Side-chain edits at the interface of a nanobody and a pomegranate DUF4219 protein

The target, a DUF4219 domain-containing protein from Punica granatum, possibly a single domain of it, had the sequence: MEAGSSSFPSMAPPMFDGENYQAWVVKMIAYMEGCDLWEVLENDYEVAPLHENPTMNQIKYYKEMTTRKAKVKSCLFATVSPTIFTRIMRYGSAKAIWDFLKSEYEID

The starting binder, a nanobody of 113 residues, had the sequence: DVQLQASGGGSVQAGGSLRLSCVASQNIDSDSPMGWYRQVPGSQRERVALIIGDRIRYAGSVEGRFTISRDNAKNSIYLQMNNLKPEDSAVYYCRALVGDVYWGQGTQVTVSS

The two are predicted to dock like this:
């Protein structure tokens, strides 16, 4: 699935095995910026539940914003090594995963 | 859902000390990262101190002056702040990563020269 994109201008997300966090994090931020997903982690925005009788624009916005959060979480799960995955699988949000990786692997 | 309540802020003269406390509404296992952050108006929150299990990390600007500790029996972490400087003035927040990100409310620290 992913390899087919190499003949067109799409990039695979950078893989992380626990080494060289500083290089990985720069590449991952750039990847997410290129996909218009960095806001999910930079701002950690909340998506309010839909009210009864929402407009079509409210439904579209809700789905778009929740889907963006899901995409980042999915990306982080898919790009870490199996060992790291077992440590992050307990987290329910992309932001929590991101902050855990920073806390554990970023050297001051 | 975890609730964090931070306290212990106040006003002190430069060179003084304060001790911040953060109480969690439930037990948090020691492998869950917990820490203190601070923010001045117009800036992003910056990490001041972090505790994960036995590992402790400090921002360079506070190393040697601040000490983070954890008391699991009281579901609490603390920040002992010694030799305070005016540049330490900020709103201090505690944070826990327990399935999700949880923040306490801020407690103001003001250091007069």
């Amino acid at each position: 699935m992913e390899a087919g994109s190499s003949s067109f201008p799409s990039m695979a997300p950078p893989m992380f095995d626990g080494e060289n966090y500083q290089a990985w994090v720069v590449k991952m931020i750039a990847y997410m910026e290129g996909c218009d997903l960095w806001e999910v982690l930079e701002n950690d925005y909340e998506v309010a539940p839909l009210h009864e009788n929402p407009t079509m624009n409210q439904i579209k916005y809700y789905k778009e914003m929740t889907t963006r959060k899901a995409k980042v979480k999915s990306c982080l799960f898919a790009t870490v090594s199996p060992t790291i995955f077992t440590r992050i699988m307990r987290y329910g949000s992309a932001k929590a995963i991101w902050d855990f990786l920073k806390s554990e692997y970023e050297i001051d | 859902d975890v609730q964090l309540q931070a306290s212990g802020g106040g006003s002190v003269q430069a060179g003084g000390s304060l001790r911040l406390s953060c109480v969690a509404s439930q037990n948090i296992d020691s492998d869950s990262p917990m820490g203190w952050y601070r923010q001045v108006p117009g800036s992003q929150r910056e990490r001041v101190a972090l505790i994960i299990g036995d590992r402790i990390r400090y921002a360079g600007s506070v190393e040697g002056r601040f000490t983070i500790s954890r008391d699991n029996a009281k579901n609490s972490i603390y920040l002992q702040m010694n030799n305070l400087k005016p540049e330490d003035s900020a709103v201090y927040y505690c944070r826990a990563l327990v399935g999700d990100v949880y923040w306490g409310q801020g407690t103001q620290v003001t250091v007069s020269s």

The site comprised the target's helical residues Arg87, Lys95, Ala96, Asp99, Phe100, Ser103 and Glu104, and its loop residues Arg90 to Ser93, Glu106 and Asp108. Residues were numbered sequentially along each chain, without an antibody numbering scheme. Every structure and binding outcome described here was computed, not measured. The starting design served as the first running best.

The first mutant had phenylalanine in place of the binder's Ile52, a CDR2 residue that lay against the target's Ser103. If this edit went ahead, the running best was predicted to remain by far the better binder. The mutant could not be placed reliably on the target, so no contacts explained the loss.

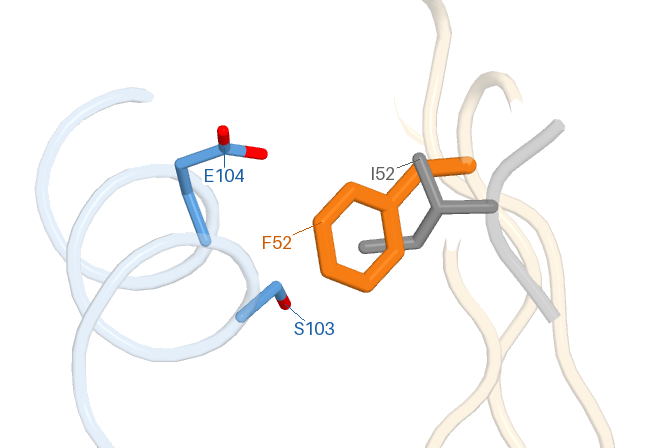
Phenylalanine in place of Ile52 near target Ser103 and Glu104, with the old side chain gray, the new one orange and target residues blue. In every panel, a dashed line is a polar contact in that particular model; the description keeps to bonds found in a majority of the models.

The next mutant had leucine in place of Pro33 in CDR1, glutamate in place of Leu50 in CDR2, and phenylalanine in place of Ile52. All three old residues touched the target's Ser103, and Pro33 also met Phe100. Its predicted affinity came out ahead, and it became the running best. Leu33 kept the proline's partners, Glu50 hydrogen-bonded to Ser103, and Phe52 rested on Phe100 and Glu104. The ring that had failed alone apparently depended on one or both accompanying edits, though their shares could not be separated.

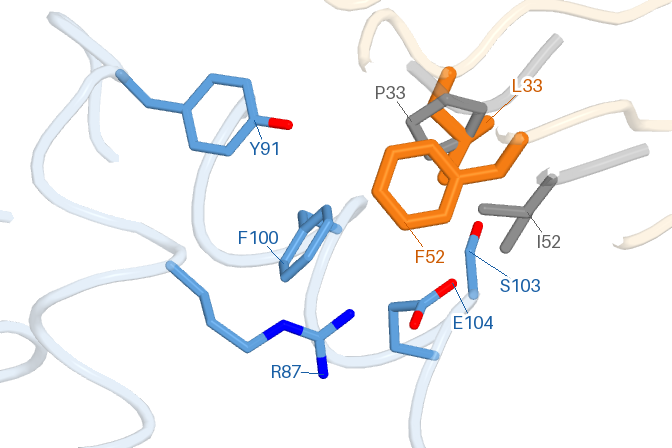
Leucine in place of Pro33 and phenylalanine in place of Ile52, with target Arg87, Phe100, Ser103 and Glu104.

Valine was then put in place of Phe52, which touched the target's Phe100 and Glu104, and lysine in place of Arg55 in CDR2, which formed a salt bridge with Glu104. The pair greatly weakened predicted binding and was dropped. Val52 reached only Phe100, and Lys55 merely grazed Ser103 and Glu106. The binder shifted, gaining contacts with the target's Tyr91, Ala96 and Glu106 but losing the salt bridge from its framework Arg47 to the target's Asp108. A loosened hold on Glu104 was a plausible cause.

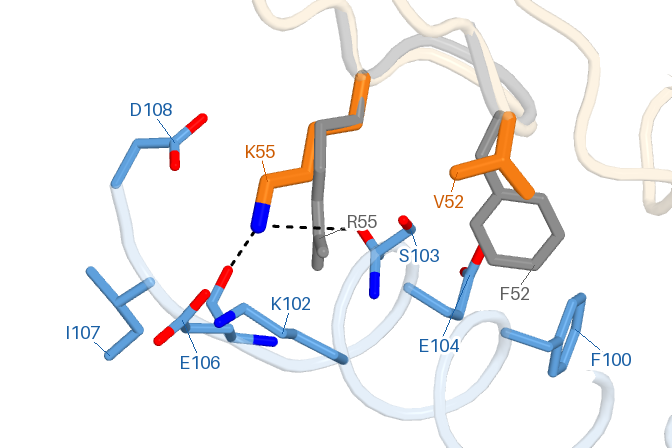
Valine in place of Phe52 and lysine in place of Arg55 near target Phe100, Ser103, Glu104 and Glu106, with the old binder laid onto the new pose.

Aspartate was tried in place of Gly99 in CDR3, whose backbone hydrogen-bonded to that of the target's Gly92. With this edit, the running best was predicted to be outperformed, and the mutant succeeded it. The backbone bond persisted and no new contact explained the gain. Aspartate might have stiffened the loop or complemented the charge of the target's nearby Arg90.

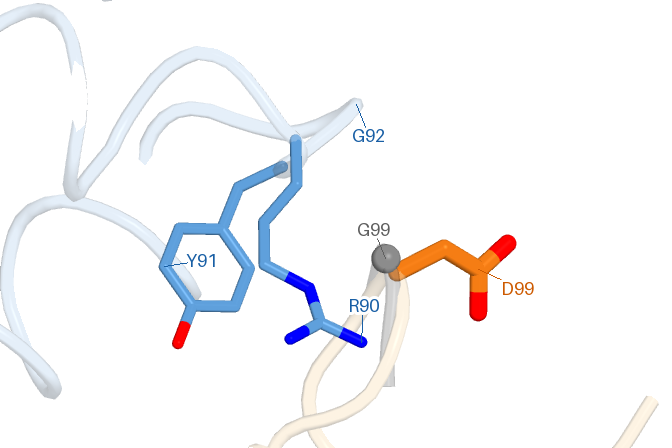
Aspartate in place of Gly99, with target Arg90, Tyr91 and Gly92.

Another mutant had lysine in place of Arg57 in CDR2 and isoleucine in place of Leu97 in CDR3. The arginine hydrogen-bonded to the backbone of the target's Ser103 and Glu104, while the leucine lay against the target's Asp99 and Phe100. The computed affinity came out ahead, and both edits were carried forward. Lys57 kept only the bond to Ser103, whereas Ile97 added the target's Tyr91 and Ala96 to the leucine's partners. The branched isoleucine may have fitted this largely nonpolar patch better, although neither edit was tested alone.

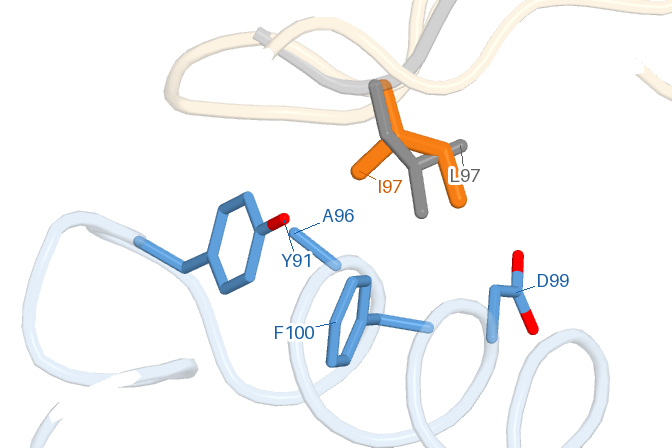
Isoleucine in place of Leu97, with target Tyr91, Ala96, Asp99 and Phe100.

Arginine in place of Leu33 was combined with asparagine in place of Phe52 and lysine in place of Arg55. Leu33 touched the target's Phe100 and Ser103, Phe52 touched Phe100 and Glu104, and Arg55 paired with Glu104. The edits sharply weakened modelled binding and were discarded. Arg33 kept the leucine's partners, hydrogen-bonded to Ser103 and formed a salt bridge with Glu104, but came close to the target's similarly charged Arg87. Asn52 had no lasting contact, Lys55 only brushed Glu104, and the binder's Arg95 lost a hydrogen bond to Ser103. Repulsion and lost packing could both have contributed.

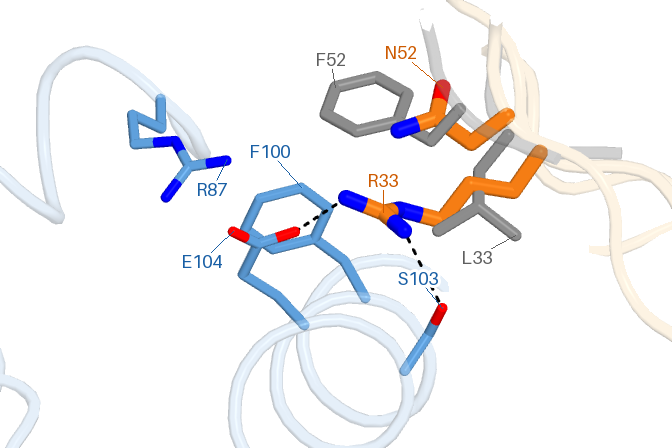
Arginine in place of Leu33 and asparagine in place of Phe52, with target Arg87, Phe100, Ser103 and Glu104.

The following mutant carried tyrosine in place of Leu33 and histidines in place of Glu50 and Arg55. These residues had respectively lain against the target's Phe100 and Ser103, hydrogen-bonded to Ser103, and paired with Glu104. Were the edits made, the running best was expected to be much the better binder, so it stayed. No dependable arrangement of the complex emerged. The rings may have crowded the helix, but the cause could not be traced.

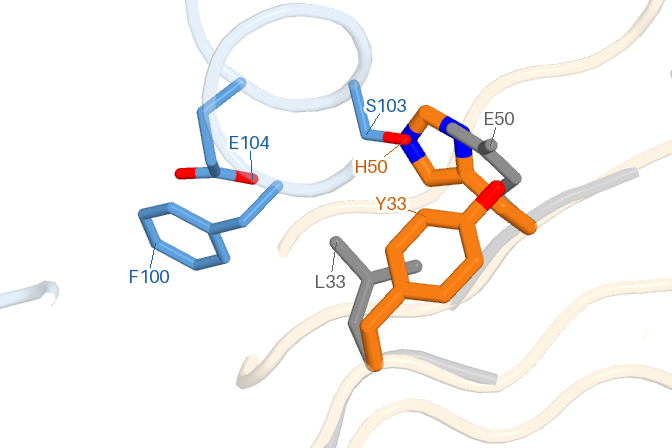
Tyrosine in place of Leu33 and histidine in place of Glu50 near target Phe100, Ser103 and Glu104, with the mutant laid onto the earlier pose.

Threonine was next put in place of Lys57, which hydrogen-bonded to the backbone of the target's Ser103. The predicted affinity came out behind, and lysine was retained. Thr57 made no persistent contact, probably because it was too short to reach that backbone. It also lacked a positive charge to complement the acidic residues nearby.

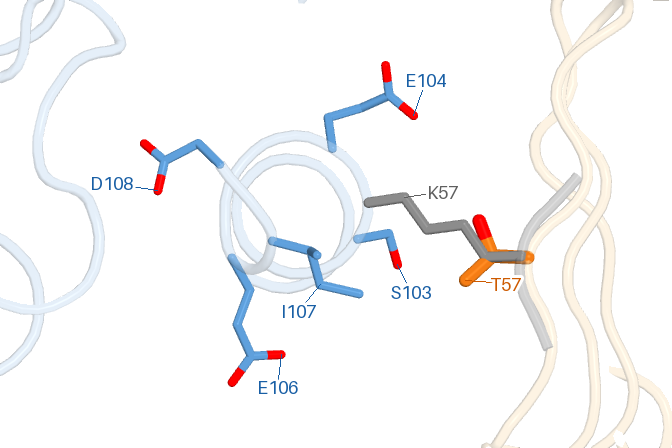
Threonine in place of Lys57, with target Ser103, Glu104, Glu106 and Asp108.

Asparagine was tried in place of Asp100 in CDR3, which hydrogen-bonded to the target's Ser93. The edit left predicted binding about as it was and was not adopted. Asn100 made the same bond, suggesting that the negative charge mattered little.

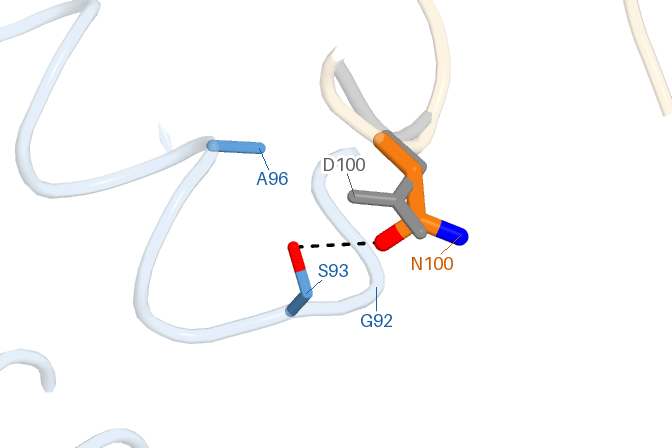
Asparagine in place of Asp100, with target Gly92, Ser93 and Ala96.

Phenylalanine was put in place of Leu33, which rested on the target's Phe100 and Ser103. If this edit went ahead, the running best was predicted to be the better binder, and it stood. Phe33 kept both partners, and the binder's Asp29 and Asp31 gained salt bridges with the target's Arg90, but the binder's Phe52 lost touch with Glu104. The larger ring may have disturbed its neighbor at a cost the new bridges did not repay.

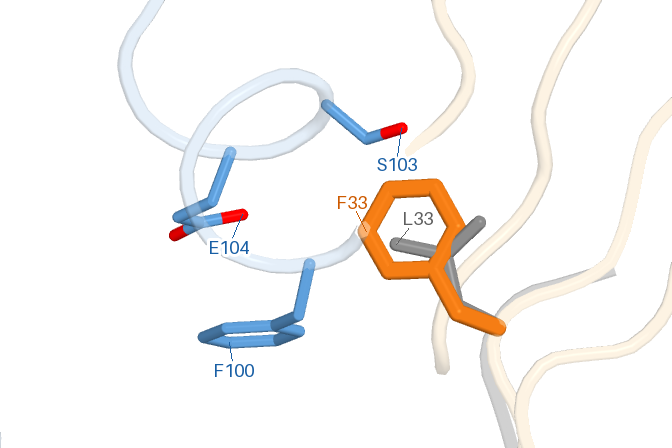
Phenylalanine in place of Leu33, with target Phe100, Ser103 and Glu104.

Aspartate was also tried in place of Leu33, with its contacts to the target's Phe100 and Ser103. The computed affinity came out far behind, and leucine stayed. Asp33 hydrogen-bonded to Ser103 but no longer covered Phe100. A short, charged group was probably a poor substitute for nonpolar contact with that ring.

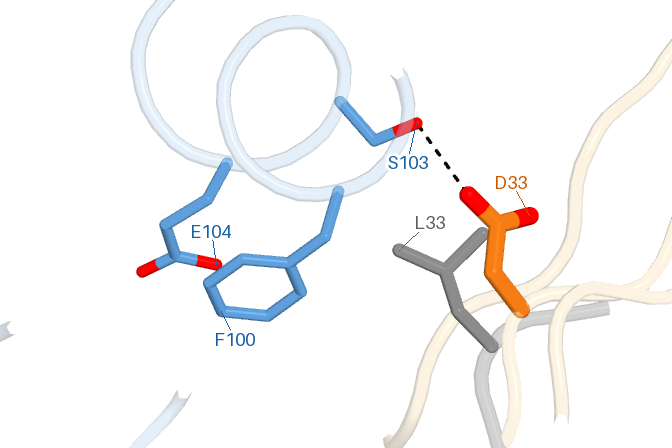
Aspartate in place of Leu33, with target Phe100, Ser103 and Glu104.

A further mutant had tyrosine in place of Phe52, alanine in place of Arg55 and histidine in place of Lys57. The old residues together engaged the target's Phe100, Glu104 and the backbone of Ser103. The edits greatly weakened predicted binding and were set aside. The binder moved to a different surface, where Tyr52 met the target's Asn57, Gln58 and Tyr61, Ala55 touched Tyr61, and His57 contacted Glu39, Tyr45, Tyr61 and Met65. Losing both positive charges may have released CDR2 from the acidic end of the original site.

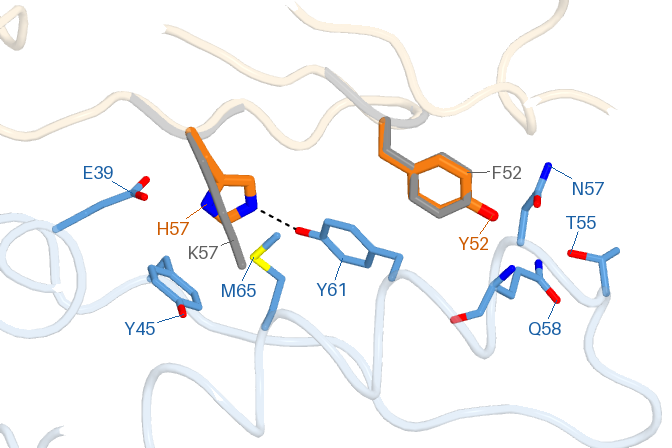
Tyrosine in place of Phe52 and histidine in place of Lys57 near target Glu39, Tyr45, Gln58 and Tyr61, with the old binder laid onto the new pose.

Leucine in place of Arg55 was combined with arginine in place of Ile97 and proline in place of the binder's Asp99. Arg55 paired with the target's Glu104, Ile97 sat on the patch around Tyr91 and Phe100, and the binder's Asp99 bonded to the backbone of Gly92. With these edits, the running best was expected to remain far superior, and it was kept. The mutant's placement was too uncertain to yield contacts. Leucine cannot form a salt bridge, arginine suits nonpolar patches poorly, and proline constrains the backbone, so any of them might have been responsible.

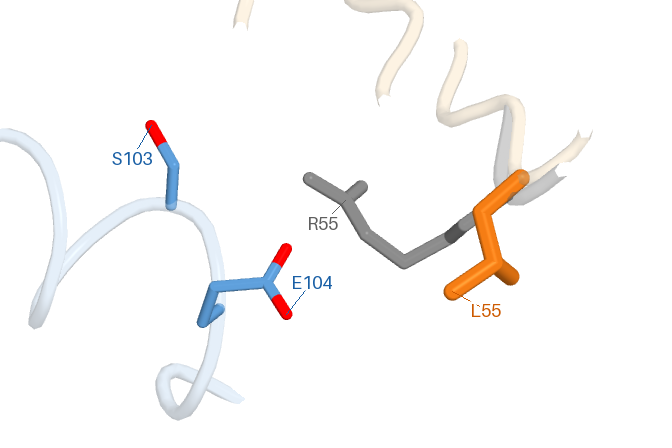
Leucine in place of Arg55 near target Ser103 and Glu104, with the mutant laid onto the earlier pose.

Glutamine in place of Arg55, the partner of the target's Glu104, was paired with threonine in place of Lys57, the partner of the Ser103 backbone. The predicted affinity came out far behind, and neither edit was kept. Gln55 scarcely reached Arg87 and Glu104, while Thr57 touched the target's Ile107. The binder's Asp29 and Asp31 gained salt bridges with Arg90, but its Arg47 lost the one with Asp108. The drop exceeded that with Thr57 alone, suggesting that Arg55 made a contribution of its own.

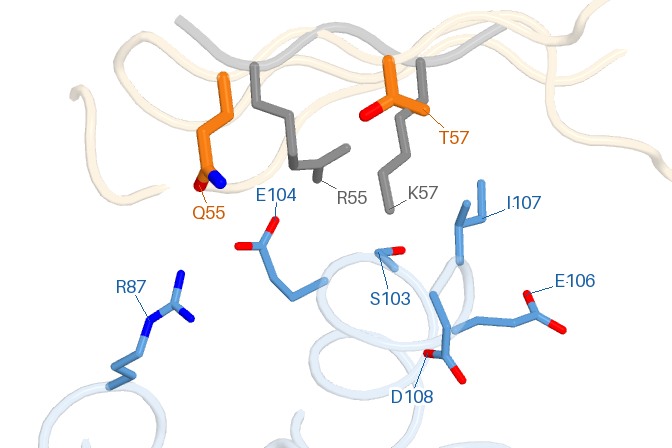
Glutamine in place of Arg55 and threonine in place of Lys57, with target Arg87, Ser103, Glu104 and Ile107.

Leucine was put in place of Asp100, the hydrogen-bond partner of the target's Ser93. This left modelled binding essentially unchanged, and the running best stood. Leu100 lay against Gly92 and Ser93, so the hydrogen bond appeared dispensable or replaceable by packing.

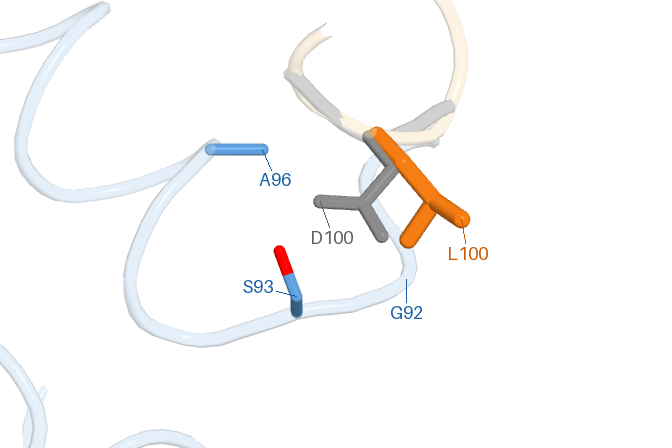
Leucine in place of Asp100, with target Gly92, Ser93 and Ala96.

Serines were then put in place of Lys57 and Asp100, which hydrogen-bonded to the target's Ser103 backbone and Ser93 respectively. If both went ahead, the running best was predicted to be by far the better binder, so it remained. Ser57 had no stable contact, Ser100 only skimmed Ser93 and Ala96, and the binder shifted, breaking the bridge from its Arg47 to the target's Asp108. The earlier single edits pointed toward position 57, though a cost from Ser100 could not be excluded.

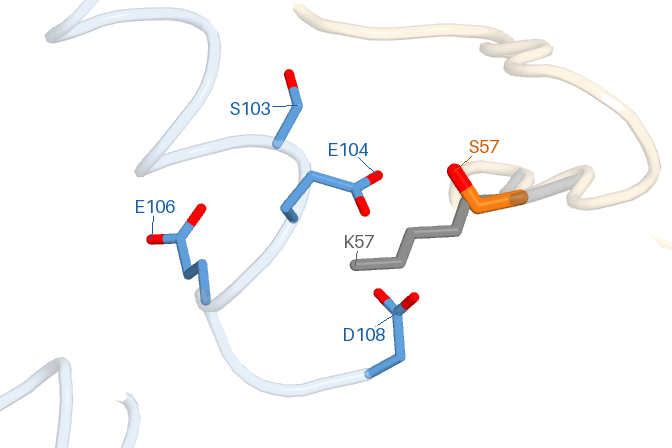
Serine in place of Lys57, with target Ser103, Glu104, Glu106 and Asp108.

Methionine in place of Ile97 was combined with proline in place of Asp100. Ile97 touched the target's Tyr91, Ala96, Asp99 and Phe100, and Asp100 bonded to Ser93. The computed affinity came out far behind, and the edits were dropped. No trustworthy pose was available to explain this, though proline might have distorted CDR3 or the flexible methionine fitted less snugly.

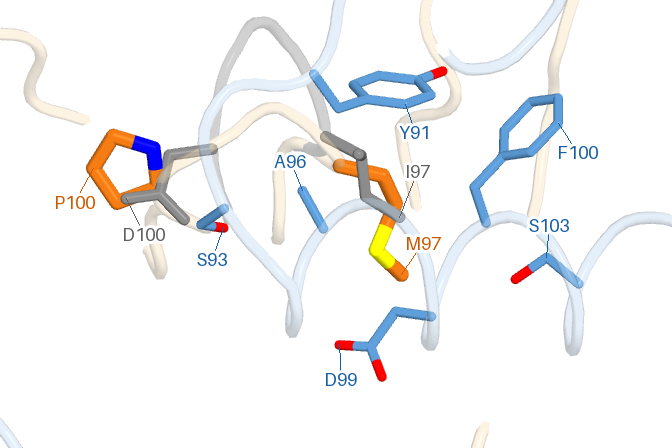
Methionine in place of Ile97 and proline in place of Asp100 near target Tyr91, Ser93, Ala96 and Phe100, with the mutant laid onto the earlier pose.

The best design overall carried Leu33, Glu50, Phe52, Lys57, Ile97 and Asp99. It had a confidently modelled interface and was predicted to bind far better than the starting nanobody.

Its sequence was: DVQLQASGGGSVQAGGSLRLSCVASQNIDSDSLMGWYRQVPGSQRERVAEIFGDRIKYAGSVEGRFTISRDNAKNSIYLQMNNLKPEDSAVYYCRAIVDDVYWGQGTQVTVSS

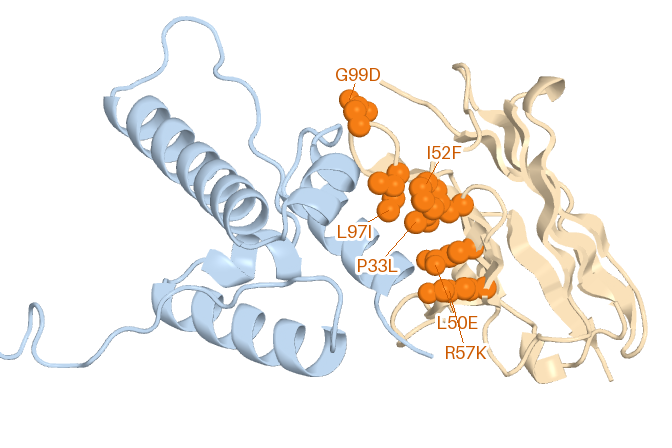
The whole final complex, with the target pale blue, the binder pale orange and side chains that differ from the start as orange spheres.

The predictions favored nonpolar cover for the target's Phe100, supplied by the binder's Leu33, Ile97 and Phe52, the last alongside Leu33 and a Glu50 that hydrogen-bonded to the target's Ser103. Toward the acidic end of the site they favored long, positive side chains, with Arg55 pairing with the target's Glu104 and Lys57 reaching the Ser103 backbone. Beside the target's Gly92 they preferred aspartate to glycine at binder position 99, while position 100 accepted aspartate, asparagine or leucine. The binder's Arg47, Arg95 and Val101, never edited, maintained contacts with the target's Asp108, Asp99 and Lys95 respectively.

The predictions disfavored phenylalanine or aspartate at position 33, a short side chain at 57, and Phe52 introduced alone. Replacing Arg55 or placing proline in CDR3 also fared badly, although always in company with other edits. Additional salt bridges to the target's Arg90 did not rescue designs that had loosened their hold around Ser103 and Glu104.